A minibinder for a DUF86 domain-containing protein

The target, a DUF86 domain-containing protein from Burkholderiaceae: MSNKEPRLPEYLGHIIEAIDRIESYIGNMPEEDFKKNQLLIDAVIRNIEVVGEASNRIYKHHRAFHEAHPEVEWRGSYEMRNVVAHDYFKVDLDVVWEAVKNYLPAMKRAVRVLLLDFNDGEEDNQAERPAVPRPRI

The starting binder, 66 residues long: MPPYTEEEGLRSFGLYMEARRLLREFPGSARARAIAEEILAILEAAEARLPESMRRLIAKLRRRLQ

The predicted pose of the binder on its target:
Amino acid sequence: MSNKEPRLPEYLGHIIEAIDRIESYIGNMPEEDFKKNQLLIDAVIRNIEVVGEASNRIYKHHRAFHEAHPEVEWRGSYEMRNVVAHDYFKVDLDVVWEAVKNYLPAMKRAVRVLLLDFNDGEEDNQAERPAVPRPRI
Amino acid sequence: MPPYTEEEGLRSFGLYMEARRLLREFPGSARARAIAEEILAILEAAEARLPESMRRLIAKLRRRLQ
Repeated sequence: MSNKEPRLPEYLGHIIEAIDRIESYIGNMPEEDFKKNQLLIDAVIRNIEVVGEASNRIYKHHRAFHEAHPEVEWRGSYEMRNVVAHDYFKVDLDVVWEAVKNYLPAMKRAVRVLLLDFNDGEEDNQAERPAVPRPRI
Repeated sequence: MPPYTEEEGLRSFGLYMEARRLLREFPGSARARAIAEEILAILEAAEARLPESMRRLIAKLRRRLQ
């Protein structure tokens, strides 16, 4: 296990968690307030990098799953990571804002559906050891 | 709003980012420019249904390809 490819639900969970952090940081903040807050911008960028890296690892280690689910639009997350990693001192904040407001929430919804489908069998048997984060009743 | 708006938004952002990548990674490539122009045409067909923030990105791509 430790020397093998990480489990797919773990990567899906990392994507959801990173997007949740971005949403928590931003809240209902107006665009202009976000663009003036460098500390917040840096925190958002950090989590955009997490999303892109997790997506890339799904591509590398779970290629068939990646190809079966184009509805997630993985390409956007790769390119966001490249934008923030390669030109971090000149990051296009219009791109970041669009991602935060529209792309990432929609990506999270798509990923959450896939994760719920993945976990259905384990909730019926023994749900004390989750492979990925899920709600507890 | 209909579910196709969200799916269209996801796809549109991905297409925009691909066009941006092509123009950055292959400056001066006629093929990269042609693909980016095809992407722009697709984005323009959807533009009225997309949020203002996405429309600003489409406008940037349009100017880049002028």

The site is a largely helical surface where target M80, V95, A99, Y103 and A106 offer nonpolar contact among acidic residues such as E79, D92, D94 and E98. The binder meets it with its first and third helices. All structures here are computed, so every effect on binding is a prediction. Each variant is compared with the template, the best design so far, and residues belong to the binder unless marked as the target's.

For binding to the target, G14->H is predicted to be harmful. G14, in the first helix, only grazes target R75, and histidine only grazes target E73. Meanwhile E6, L10 and K60 each lose a packing contact, suggesting that the added bulk shifts the binder.

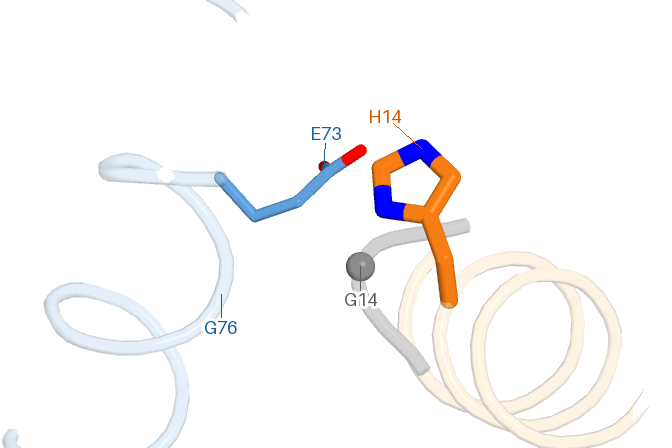
G14->H near target E73 and G76, with the old side chain gray, the new one orange and target residues blue. Throughout, dashed lines are the polar contacts of just the one model drawn; the text follows the consensus of the predictions, so the two can differ.

The R31->E swap is predicted to boost affinity. Neither residue at this second-helix position touches the target steadily, so the contacts do not explain the gain. This variant becomes the template.

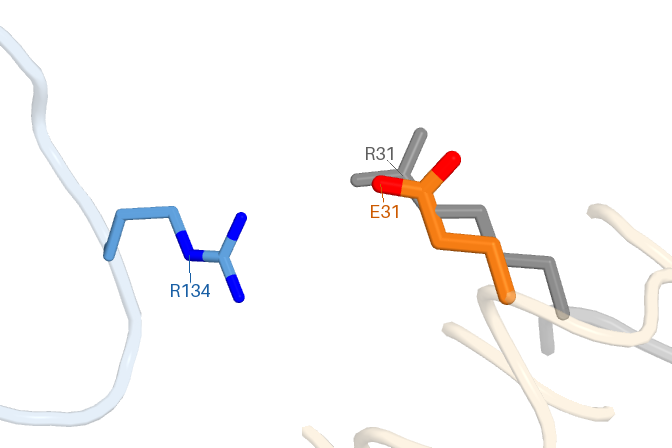
R31->E, shown with target R134.

Should P3->E + E31->R + M54->Q + K60->S be made, recognition is expected to deteriorate sharply. Positions 3 and 31 make no steady contact, though the previous gain is reversed. In the third helix, Q54 still touches target E98, but serine loses K60's salt bridges to target D92 and D94. No single swap can be blamed.

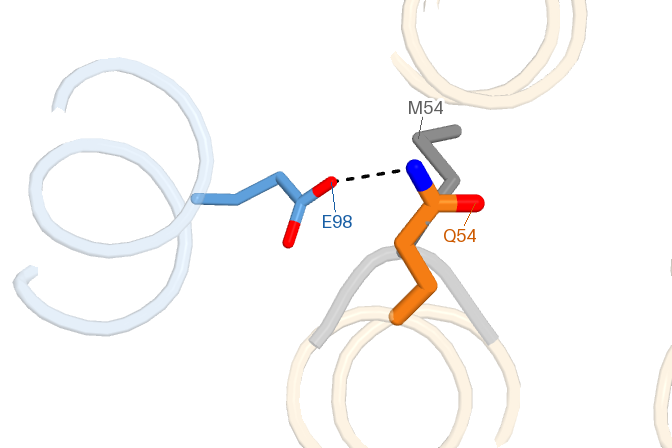
M54->Q beside target E98.

The predicted consequence of R11->E + F13->Y + I35->E + L57->Y is greatly weakened binding. The variant has no reliable docked structure. In the template, R11 and I35 contribute little contact, while F13 lies against target G76, M80, V95, E98, A99 and Y103, and L57 against target D94, V95 and E98. Two larger, more polar side chains may crowd this core.

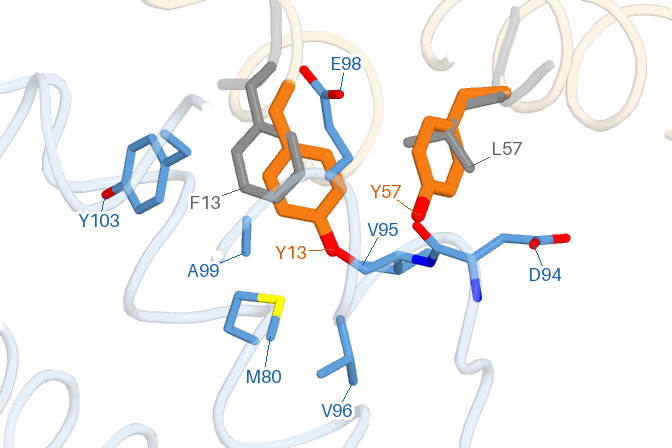
F13->Y + L57->Y laid onto the template's pose, near target M80, D94, V95, E98, A99 and Y103.

The L10->Q variant shows poorer predicted binding. Leucine, in the first helix, packs against target E73, Y103, A106 and M107. Glutamine adds a hydrogen bond to the target V72 backbone but loses target M107, and F13 leaves target G76. In this template, the new bond apparently does not repay the lost packing.

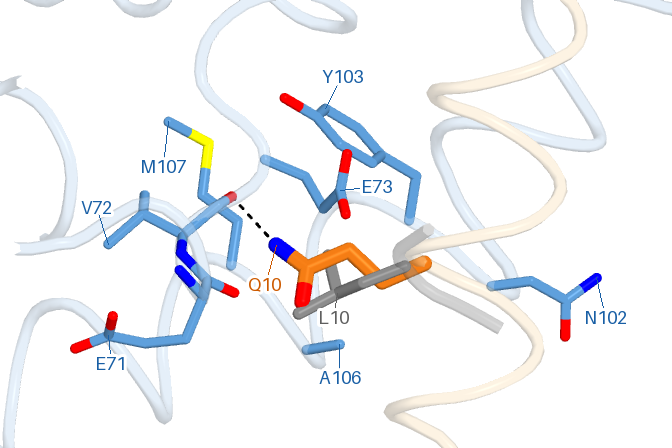
L10->Q among target V72, E73, Y103, A106 and M107.

With E6->D, modeled binding is enhanced. Aspartate keeps the salt bridge to target R109 and the contact with target A106, giving up only the packing against that arginine. A shorter side chain may form the same charge pair at less cost in flexibility. D6 joins the template.

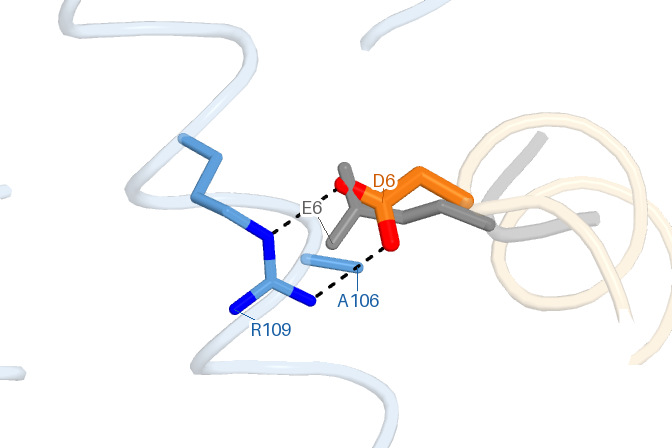
E6->D beside target A106 and R109.

For binding to the target, M54->Q alone is predicted to be very harmful. Glutamine retains methionine's packing and backbone hydrogen bond with target E98 and even adds a hydrogen bond, while R20 stops packing against target D92. These contacts hardly explain so large a drop, but the swap could account for much of the earlier loss in the group containing it.

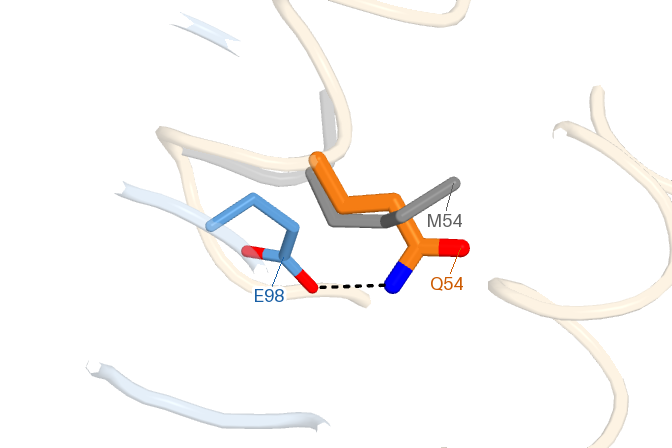
M54->Q as a single swap, beside target E98.

The L10->D + P51->H + S53->Y + L57->V swaps are predicted to compromise affinity severely. No dependable pose emerges. Aspartate puts charge where leucine met target Y103, A106 and M107, and histidine replaces a loop proline resting on target N102. Tyrosine displaces a small serine hydrogen-bonded to target E98 and N102, and valine shortens the reach toward target V95. Any of these could contribute.

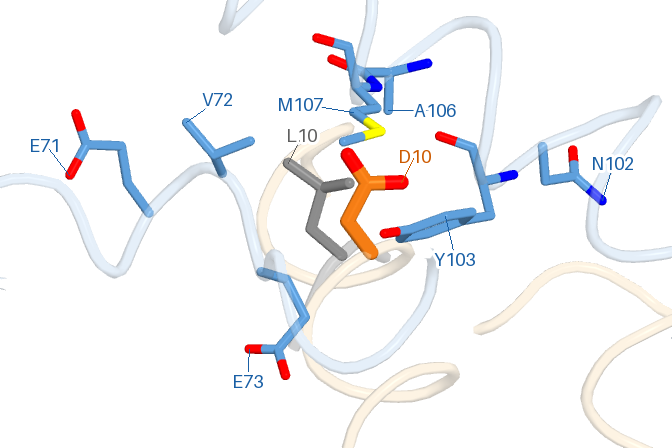
L10->D laid onto the template's pose, near target E73, Y103, A106 and M107.

Should E18->Q + M54->A + R56->N + K60->H be made, predicted recognition deteriorates greatly. Position 18 remains marginal, and alanine keeps the backbone bond to target E98 without the packing. R56's salt bridge to target E31 disappears, as do K60's to target D92 and D94. Removing two positive charges from this acidic patch is a plausible cause.

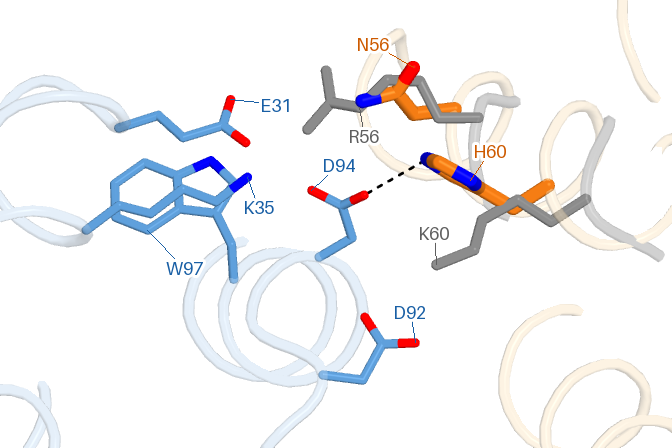
R56->N + K60->H near target E31, K35, D92 and D94.

The computed consequence of M1->P + L10->Q + R20->M + R64->S is strengthened binding. This time Q10 hydrogen-bonds to the backbone of target E71 and E73 while keeping target Y103, A106 and M107. E7 gains contact with target E71, and R56 a salt bridge to target D94. M20 gives up the bridge to target D92, and positions 1 and 64 stay off the interface. Since L10->Q alone hurt an earlier template, the credit belongs to the combination, and all four swaps carry forward.

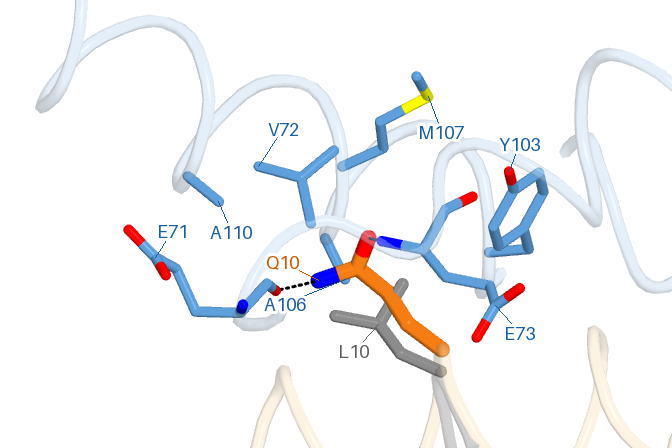
L10->Q among target E71, E73, Y103, A106 and M107.

The Q10->V variant shows poorer modeled binding. Valine still meets target E73, Y103 and A106, but loses both hydrogen bonds and target M107, and E7 leaves target E71. The short, branched side chain probably lacks the reach this pocket needs.

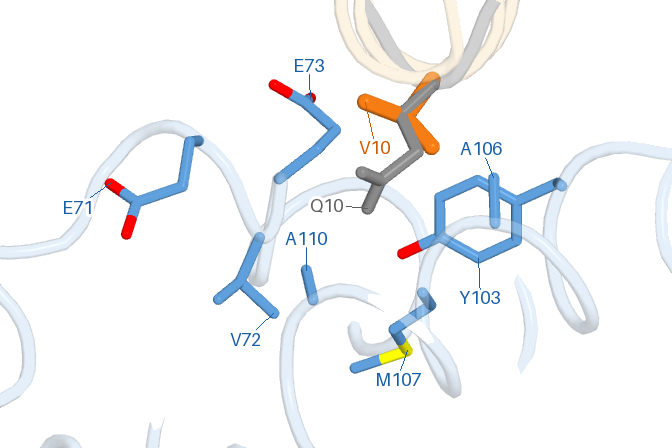
Q10->V among target E71, E73, Y103, A106 and M107.

With R11->K + L15->Y + I42->T + R56->E, predicted binding is diminished. K11 gains a hydrogen bond to the target P70 backbone, and positions 15 and 42 make no steady contact. E56 trades salt bridges with target E31 and D94 for a like charge near the latter, making repulsion a likely contributor.

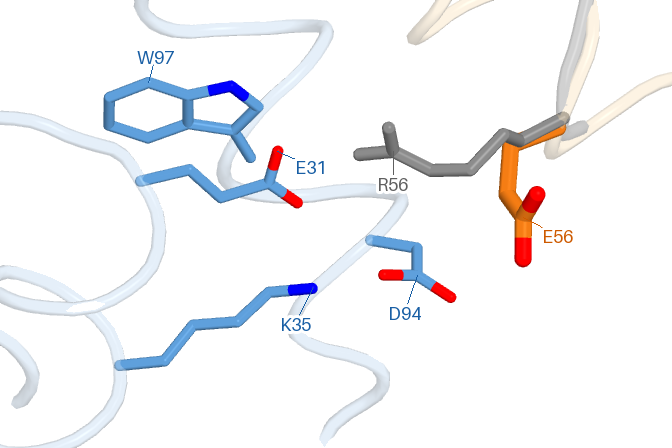
R56->E near target E31, K35, D94 and W97.

For binding to the target, R24->M + E38->H + S53->A + R56->Y is expected to be very harmful. Positions 24 and 38 have little or no contact. Alanine still rests on target E98 but lacks serine's hydrogen bonds to target E98 and N102, and tyrosine loses both of R56's salt bridges. The third helix thus sheds two polar anchors, which may explain the drop.

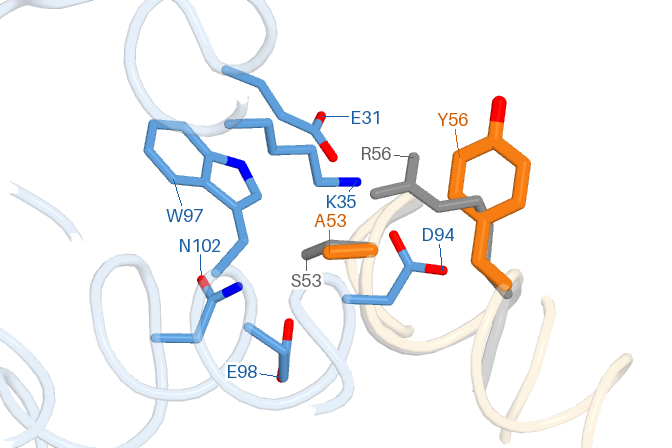
S53->A + R56->Y near target E31, D94, E98 and N102.

The Q10->H swap is predicted to compromise affinity severely. Histidine keeps glutamine's packing partners, adds target V72, and hydrogen-bonds to the backbone of target E73 and Y103 instead of E71 and E73. P51 leaves target N102. The contacts give no clear reason, though a rigid ring may fit awkwardly here.

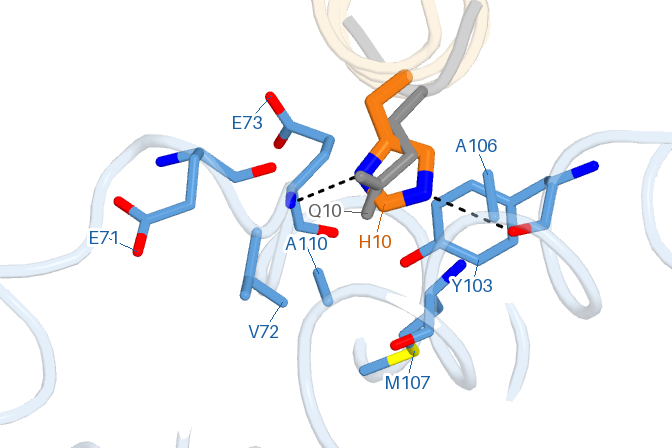
Q10->H among target E71, V72, E73, Y103 and M107.

Should Q10->M be made, recognition is predicted to continue essentially unaltered. Methionine forfeits the hydrogen bonds but packs against target V72 as well as E73, Y103, A106 and M107, and M17 picks up target V83. Extra packing from a long, flexible side chain seems to compensate. The template keeps Q10.

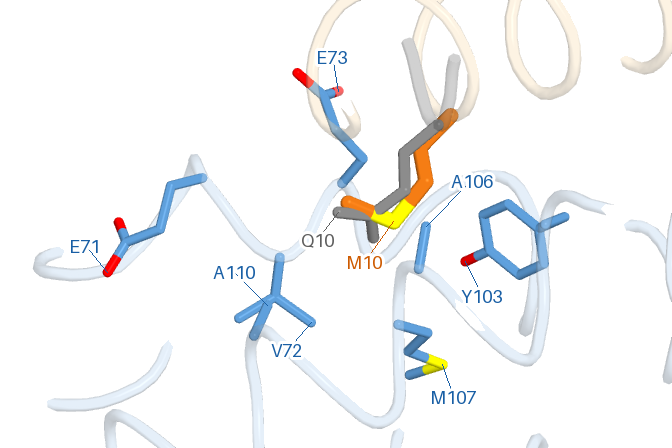
Q10->M among target V72, E73, Y103, A106 and M107.

The predicted consequence of Q10->M + F26->Q + M54->Y + A59->E is weakened binding. M10 packs as it did alone, when it was neutral, and positions 26 and 59 stay off the interface. Y54 touches target E98 and N102 but loses the backbone bond to the former, while S53 and L57 each lose a packing contact. Tyrosine may be displacing the third helix, though its effect is not isolated.

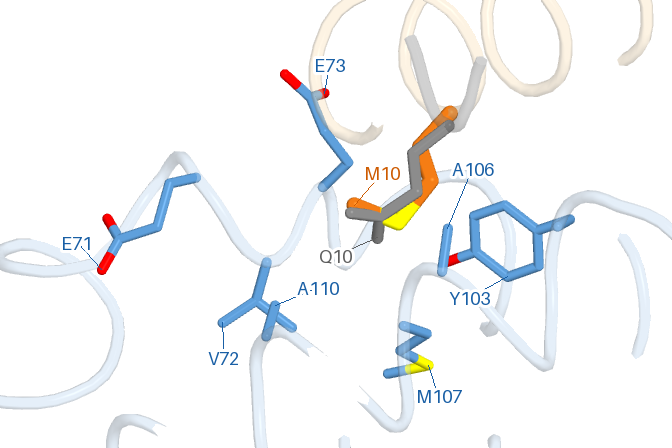
Q10->M, one of the four swaps, near target V72, E73, Y103 and M107.

The R11->Y variant shows far poorer predicted binding. Arginine, in the first helix, only brushes target E73, yet with tyrosine no reliable complex is found. So faint a contact does not explain the loss, although positive charge near this acidic loop may help.

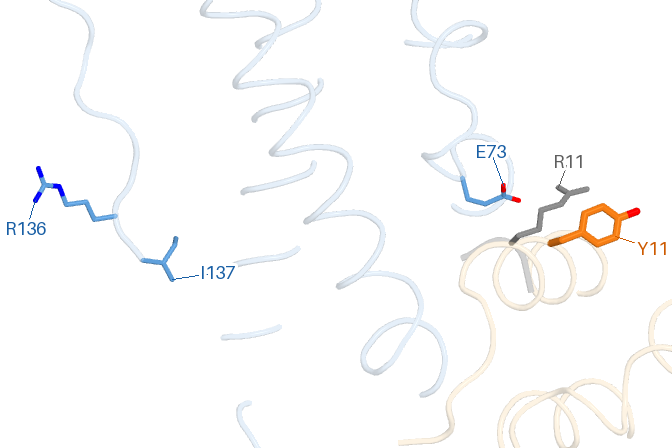
R11->Y with target E73, R136 and I137.

The best design carries M1->P + E6->D + L10->Q + R20->M + R31->E + R64->S. It is predicted to bind far better than the start, with a confidently modeled interface.

Its sequence: PPPYTDEEGQRSFGLYMEAMRLLREFPGSAEARAIAEEILAILEAAEARLPESMRRLIAKLRRSLQ

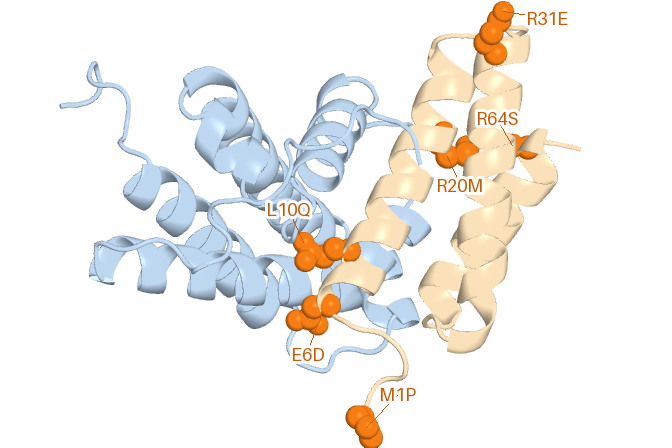
The final complex, with the target pale blue, the binder pale orange and side chains that differ from the start as orange spheres.

The predictions favor a nonpolar core of F13, M17 and L57 around target M80, V95 and A99, although none of these binder positions was varied alone. Position 10 suits an unbranched, flexible side chain that reaches target M107: glutamine and methionine do equally well in the final setting, though leucine beat glutamine in an earlier one. Around the core, they favor a short acid at 6 for target R109, serine at 53 for target E98 and N102, methionine at 54, and positive charges at 56 and 60 for target E31, D92 and D94. The evidence for 53, 56 and 60 comes only from grouped swaps. R21 supplies a further salt bridge to target E79, and glutamate beats arginine at binder position 31 without steady contact.

The predictions argue against valine or histidine at 10, tyrosine at 11, histidine at 14, glutamine at 54, and stripping positive charge from 56 and 60. An added hydrogen bond is, by itself, no assurance of better predicted binding to this target.